A binder for this site on a bacterial cupin domain-containing protein has to satisfy two kinds of chemistry at once. Nonpolar side chains on the target's strands lie beside loops carrying both acids and bases, so covering the greasy surface also means fitting in among charges of opposite sign.

Target sequence: MEIRRIGSQPSGKGPFDYFTGTVRIDPLIEAADPARVAAAAVTFEPGARTAWHTHPLGQTLIVTAGHGRVQREGGRIEEINPGDVVWFPPGEKHWHGASPTTAMTHIAIQERLDGKAVEWLEKVSDDQYLSRD

Starting design, an 84-residue minibinder: SRRERVEAPVVAGLKAVRRKLREEFGGNLASLFAEYSFDELFAEVRKATREFSADDVRAVVEDYAEKGSLIYNEGERKYAEAPI

Folding the sequences together gives this model.
Amino acid sequence: MEIRRIGSQPSGKGPFDYFTGTVRIDPLIEAADPARVAAAAVTFEPGARTAWHTHPLGQTLIVTAGHGRVQREGGRIEEINPGDVVWFPPGEKHWHGASPTTAMTHIAIQERLDGKAVEWLEKVSDDQYLSRD
Amino acid sequence: SRRERVEAPVVAGLKAVRRKLREEFGGNLASLFAEYSFDELFAEVRKATREFSADDVRAVVEDYAEKGSLIYNEGERKYAEAPI
């Protein structure tokens, strides 16, 4: 049994290549083999978001604070709020982030397949993010 | 295919590097932000197999970085775990 106390782990920044705006990543769990799970709390400043991406074994988001946005390829932007749970199936192209005016925090949970948990794709433009066309 | 045969030991090498970093950081999740060189990764791949050249392994690792499955720090010429 392992207990990681609040404040005991360092924060990281969302890399510019794969995030727009200011994003903080707070790792929570990184399991050793044979487990595959990793989890982080991710905090987006208003307007901040991920690039489009996929997860080979899917991704779960649990919204804990603020107001957020998600979109799957071919779908409309959906608003997400604290207590909401989002499931992206394996291979589903998607993005997530804060609303334009309010920060958002969610827990993200995914699994590694063959040592890889994600493929990052193109950035989400301001027009796409704001639903302008 | 040859690419598929190279990938298996590369994955084993990646897992070994992650395990070493986790140990070095005493289980602290700071290990997830740690960077490693191609040479450090290739050394772990060589423990699994001696069948493939550095160029074979580098092609796989560069493809992973191009797809964002690894983060490449061009300034330091090092790799790190991809976020979320």

Every structure here is predicted, and every verdict on binding comes from scoring those modelled interfaces, with nothing measured. Each trial mutates the binder and is compared with the working design, the best one up to that point.

Q: What does K15->A, in the binder's first helix, do to the starting design?

A: It is strongly disfavored by the calculation and is dropped. K15 forms a salt bridge with target D33, which alanine cannot make. That loss may be the cause, but the variant cannot be placed reliably on the target.

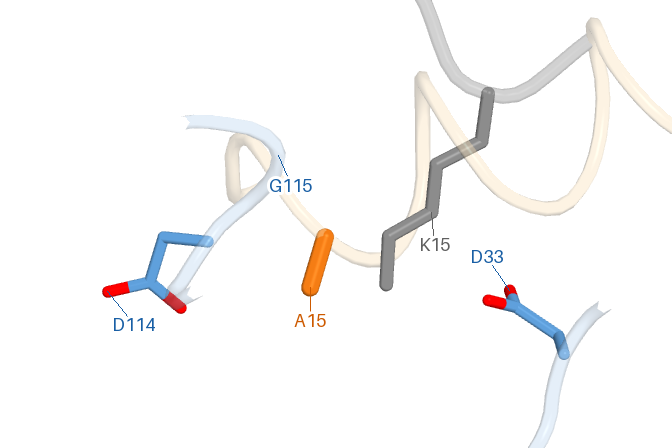
K15->A laid onto the earlier pose near target D33, D114 and G115, with the old side chain gray, the new one orange and target residues blue. In every panel, a dashed line is a polar contact in that particular model; some don't hold up in repeat predictions, and the text doesn't count them.

Q: How does R22->K + L29->Q, spanning helices 1 and 2, fare?

A: The pair underperforms badly in silico and is discarded. R22 pairs with target E30, while L29 rests against target R4, Q9, P27 and L28. No dependable complex emerges. Lysine keeps the charge, making the polar glutamine the likelier culprit, though neither mutation is isolated.

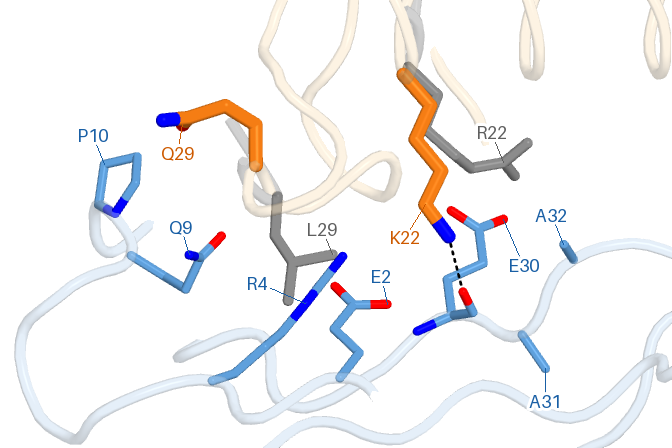
R22->K + L29->Q, with target residues including R4, Q9 and E30.

Q: What follows from R18->Q + R22->Y, both in helix 1?

A: The variant is predicted to bind worse and is not kept. R18 touches target R112 and hydrogen-bonds to the target's G115 backbone, whereas Q18 finds no lasting partner. Y22 trades the salt bridge with target E30 for a hydrogen bond to target R4, which loses its bond to binder G27. New contacts at the binder's tail apparently fail to compensate.

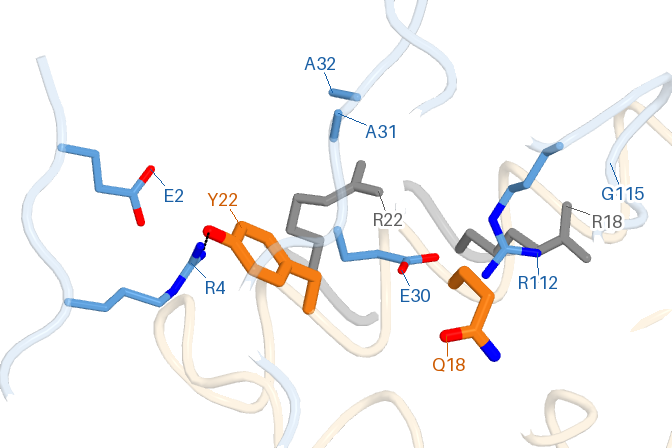
R18->Q + R22->Y near target R4, E30, R112 and G115.

Q: What is the effect of L29->M + F33->P in helix 2?

A: It is far inferior by the score and is set aside, with no trustworthy binding geometry. F33 covers target P10, S11, G12 and P27. Proline removes that ring and may distort the helix, while methionine alters the neighboring leucine's fit, so either could be responsible.

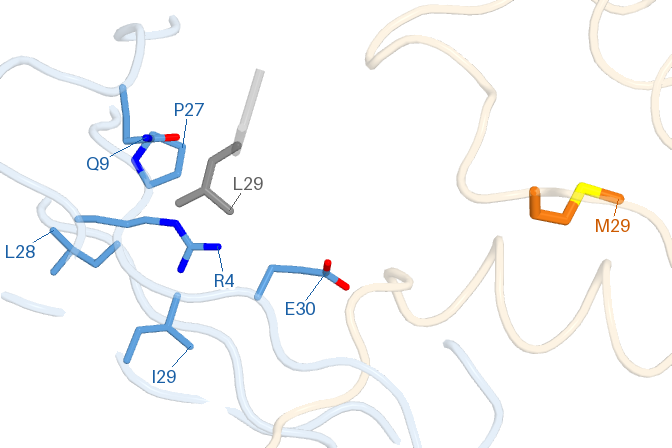
L29->M laid onto the earlier pose beside target R4, Q9 and P27 through E30.

Q: How does E7->R + K15->E, reversing two charges in helix 1, turn out?

A: It outperforms the start in silico and becomes the working design. E15 gives up lysine's attraction to target D33, now a nearby like charge, but forms a salt bridge with target R112. R7 only grazes target D114, whose backbone gains a hydrogen bond from binder Y64. Position 15 seems able to find a partner with either charge, although the credit belongs to the pair.

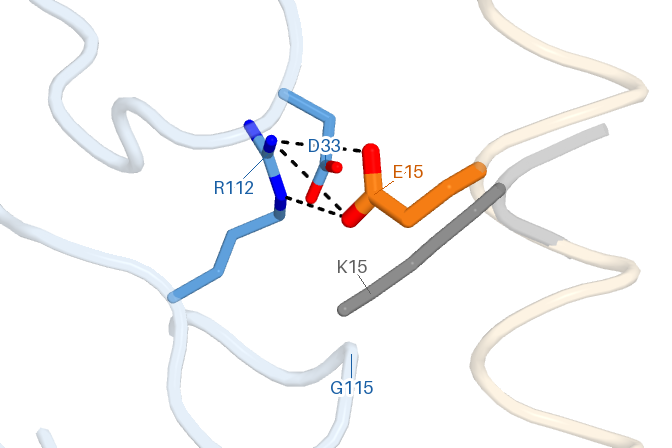
K15->E with target D33, R112 and G115.

Q: What happens with L14->I + L29->Q, in helices 1 and 2?

A: The combination is computed to be very unfavorable and is dropped. Position 14 loses only a glancing contact with target G115. Q29, however, merely brushes target Q9 and P10 where leucine was well seated, and binder G27 and N28 lose their hydrogen bonds to the target. This suggests that the patch needs a nonpolar side chain.

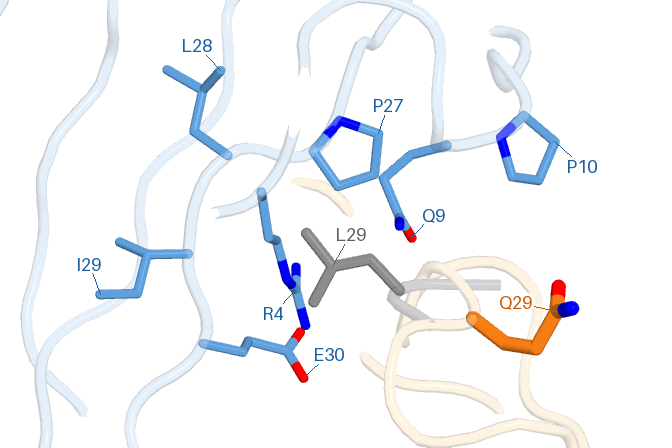
L29->Q near target R4, Q9, P10 and P27 through E30.

Q: What about N28->I + L32->T, in helix 2 and the loop before it?

A: The calculation heavily disfavors it, so the working design stands. N28 hydrogen-bonds to the backbone of target S8, and L32 lies against target P27 and E30. Isoleucine has no polar side chain and threonine has less reach, but with the complex uncertain, these remain possible causes only.

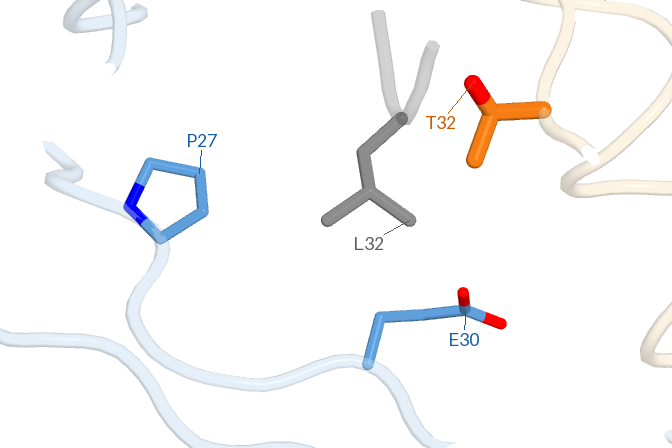
L32->T laid onto the earlier pose at target P27 and E30.

Q: What does P83->F do in the binder's C-terminal tail?

A: The variant is predicted to bind better, and F83 is carried forward. Proline touches target P15, F19 and I25. Phenylalanine instead meets target I25 and P27 and makes a backbone hydrogen bond to target Q110. Binder I84 also moves, from target F19 and V42 to I25 and Q110. A larger nonpolar group and a freer backbone plausibly let the tail settle differently.

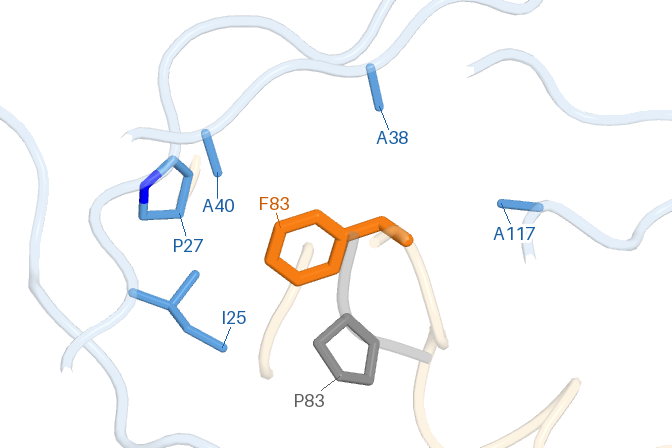
P83->F, with the old binder laid onto the new pose, near target I25, P27 and A40.

Q: How does G27->K, in the loop between helices 1 and 2, compare?

A: It underperforms by a wide margin in silico and is rejected. The G27 backbone hydrogen-bonds to target R4. The variant has no convincing placement, perhaps because this turn needs glycine's backbone freedom or lacks room for a side chain.

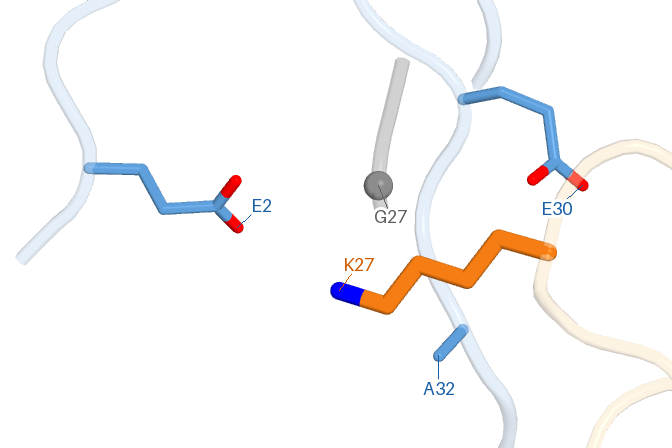
G27->K laid onto the earlier pose near target E2, E30 and A32.

Q: What comes of L29->G + Y64->L, in helices 2 and 4?

A: Predicted binding is much worse, and neither is retained. Glycine strips away the side chain lying along target P27, L28 and I29. Leucine lacks the hydroxyl of Y64, which bonds to the target's D114 backbone while the residue leans on target K116. The model is too uncertain to separate these losses.

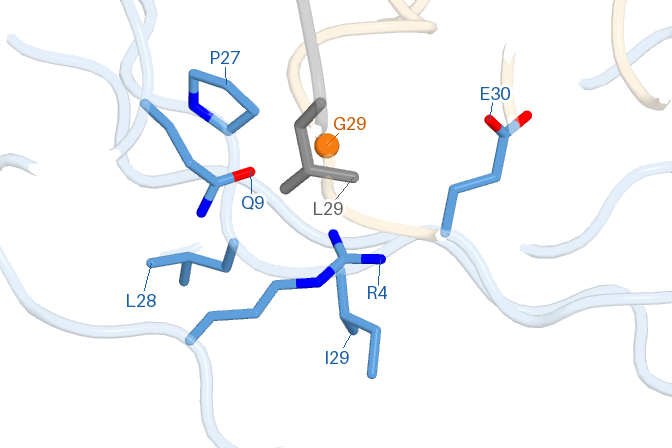
L29->G with target R4, Q9 and P27 through E30.

Q: Where does E15->Y + L29->I, in helices 1 and 2, leave the design?

A: It is inferior by the score and is not adopted. In the working design, E15 forms salt bridges with target R36 and R112. Tyrosine replaces them with packing and with hydrogen bonds to target R36 and G115. I29 preserves leucine's packing but loses its backbone hydrogen bond to target Q9. Either loss could outweigh the added contacts.

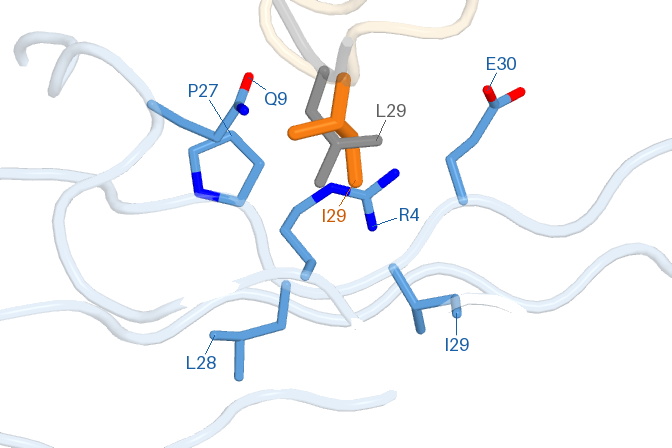
L29->I against target R4, Q9 and P27 through E30.

Q: What is the result of V11->A + L32->I, in helices 1 and 2?

A: The pair is sharply disfavored by the calculation and is dropped. V11 sits against target D114, and L32 against target P27 and E30. Both replacements stay nonpolar, so size or branching may matter, but no reliable complex is available to show how.

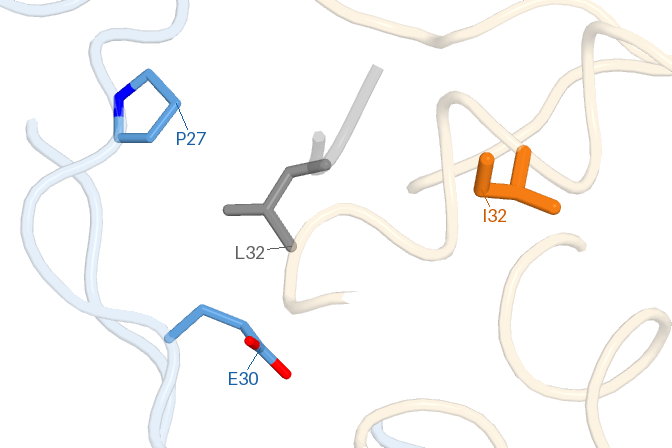
L32->I laid onto the earlier pose beside target P27 and E30.

Q: How does the binder respond to A30->K + G68->D, in helix 2 and the loop after helix 4?

A: It underperforms severely in silico, and both are discarded. A30 touches target P10, while G68 skims target Y18, V118 and W120. Larger, charged residues might crowd these spots, though the variant's position on the target is unresolved.

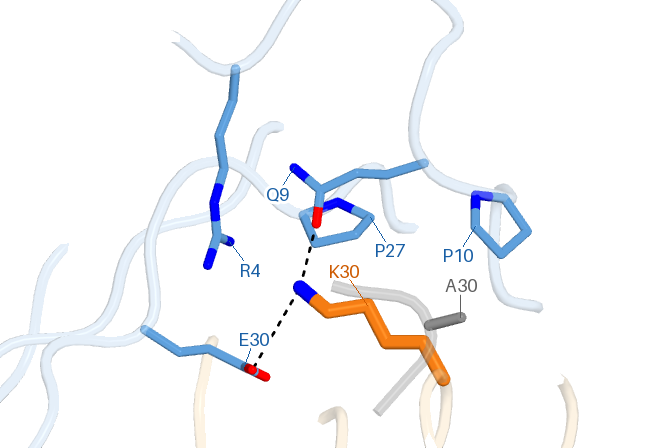
A30->K near target R4, Q9, P10, P27 and E30.

Q: What does G27->K + F83->Y, in the loop after helix 1 and the tail, yield?

A: It is computed to be highly unfavorable and is left behind, without a credible bound arrangement. Lysine alone already causes a large drop at the turn bonded to target R4. The trial therefore says little about tyrosine beside target I25 and P27.

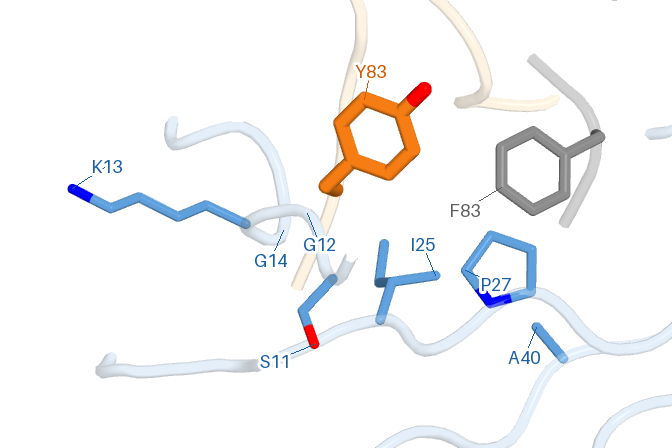
F83->Y laid onto the earlier pose near target G12, I25, P27 and A40.

Q: What changes with Y64->F + E81->F, in helix 4 and strand 2?

A: The score is about level, so the working design stays. F64 keeps the contact with target K116 but loses the hydrogen bond to target D114. F81 has no persistent contact, where glutamate grazed target R112. The hydroxyl may be dispensable, or a new salt bridge between binder R19 and target D33 may offset its loss.

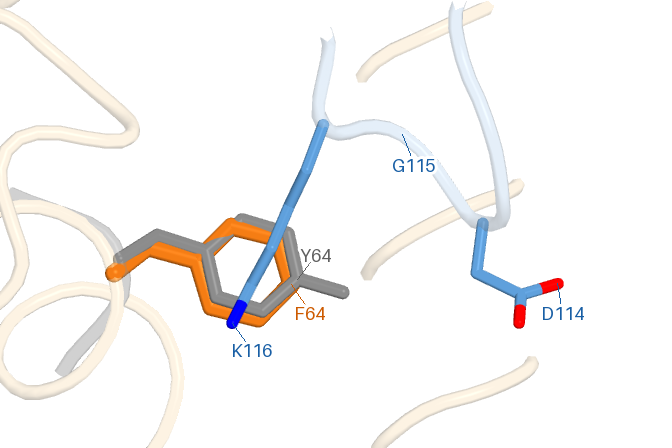
Y64->F with target D114, G115 and K116.

Q: How does E81->L + A82->S, where strand 2 meets the tail, perform?

A: It is superior by the score and becomes the working design. Both original residues make only faint contact. L81 now lies against target R112, and S82 hydrogen-bonds to target W120, while binder R19 gains a salt bridge with target D33. Arginine's hydrocarbon stem can support nonpolar packing, which may suit leucine, but the mutations cannot be credited separately.

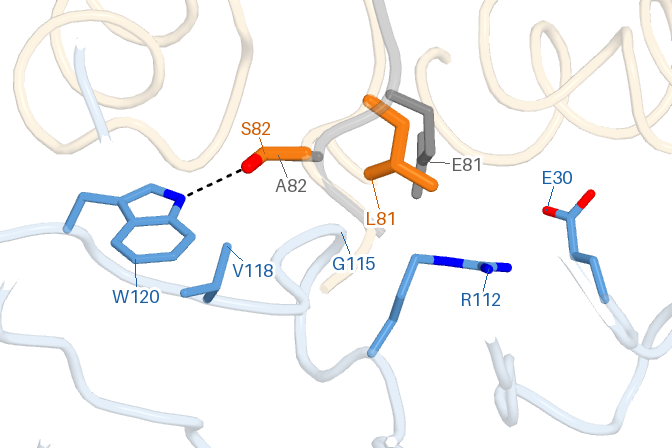
E81->L + A82->S near target R112, V118 and W120.

Q: What does L29->S do in helix 2?

A: The variant is predicted to bind far worse and is rejected. Serine only skims target S8 and Q9, losing leucine's packing on target R4, Q9, P27, L28 and I29 and its backbone hydrogen bond. Binder A30 also leaves target P10. This lone mutation supports the inference that L29 anchors the helix.

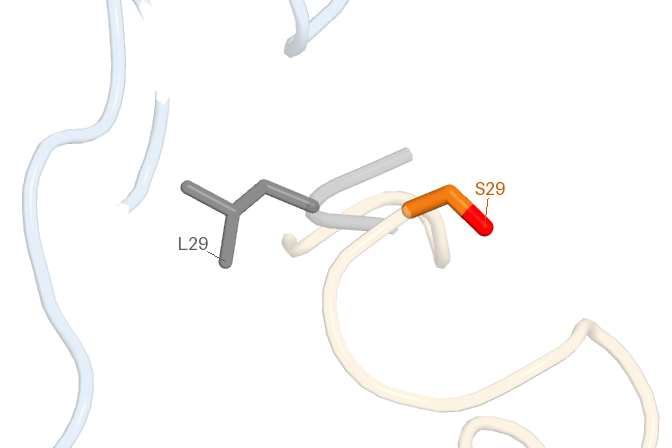
L29->S, with the old binder laid onto the new pose and no target residue near enough to draw.

Q: What is the verdict on E15->F + R18->K in helix 1?

A: The calculation strongly disfavors it, and the working design is unchanged. F15 touches target D33 and G115 but forfeits the salt bridges to target R36 and R112. K18 keeps arginine's pairing with target E30 yet sits near the positive R112, and binder R19 loses target D33. Poorer charge matching is a reasonable explanation.

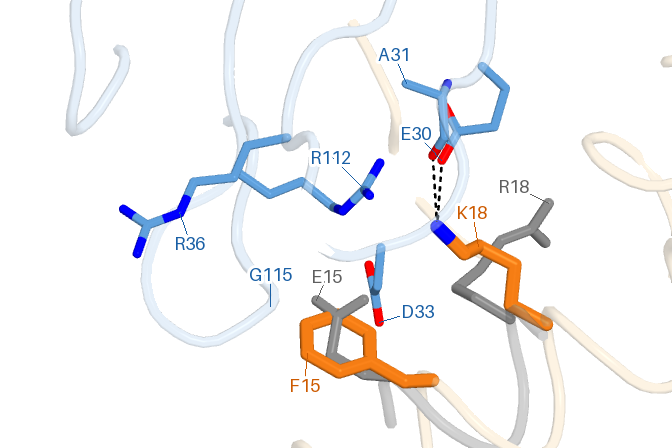
E15->F + R18->K among target E30, D33, R36, R112 and G115.

The best design carries E7->R + K15->E + E81->L + A82->S + P83->F. It far outperforms the start in silico, and its interface is predicted with confidence.

Final sequence: SRRERVRAPVVAGLEAVRRKLREEFGGNLASLFAEYSFDELFAEVRKATREFSADDVRAVVEDYAEKGSLIYNEGERKYALSFI

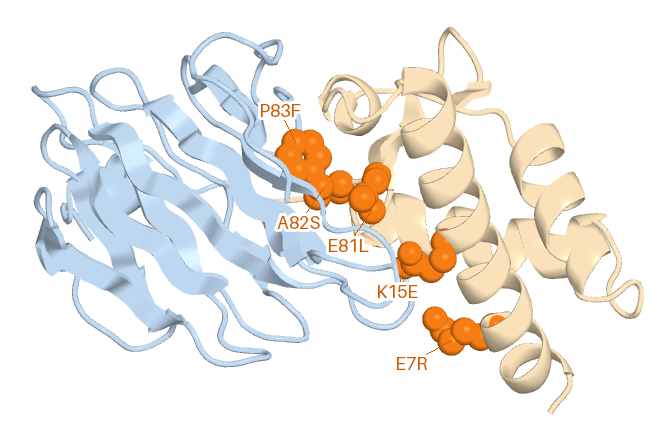
The final complex, with the target pale blue, the binder pale orange and side chains that differ from the start as orange spheres.

Against this target, the predictions favor a nonpolar cluster around target P27 and P10, built on binder L29 with A30, L32 and F33, and led into by glycine at 27. On helix 1 they favor mixed charges, with an acid at 15 facing target R36 and R112, and arginines at 18, 19 and 22 facing target E30 and D33.

At the binder's other end, they favor phenylalanine at 83 beside I84 on target I25, and leucine at 81 together with serine at 82 for target R112 and W120. Binder Y64, K67 and S69 line the target's D114 to W120 stretch, where phenylalanine at 64 appears tolerable. The clearest things to avoid are a small or polar residue at 29, lysine at 27 and alanine at 15. Aromatics at 15 and replacements at 30, 32 or 33 also look risky, though they appear only alongside other mutations.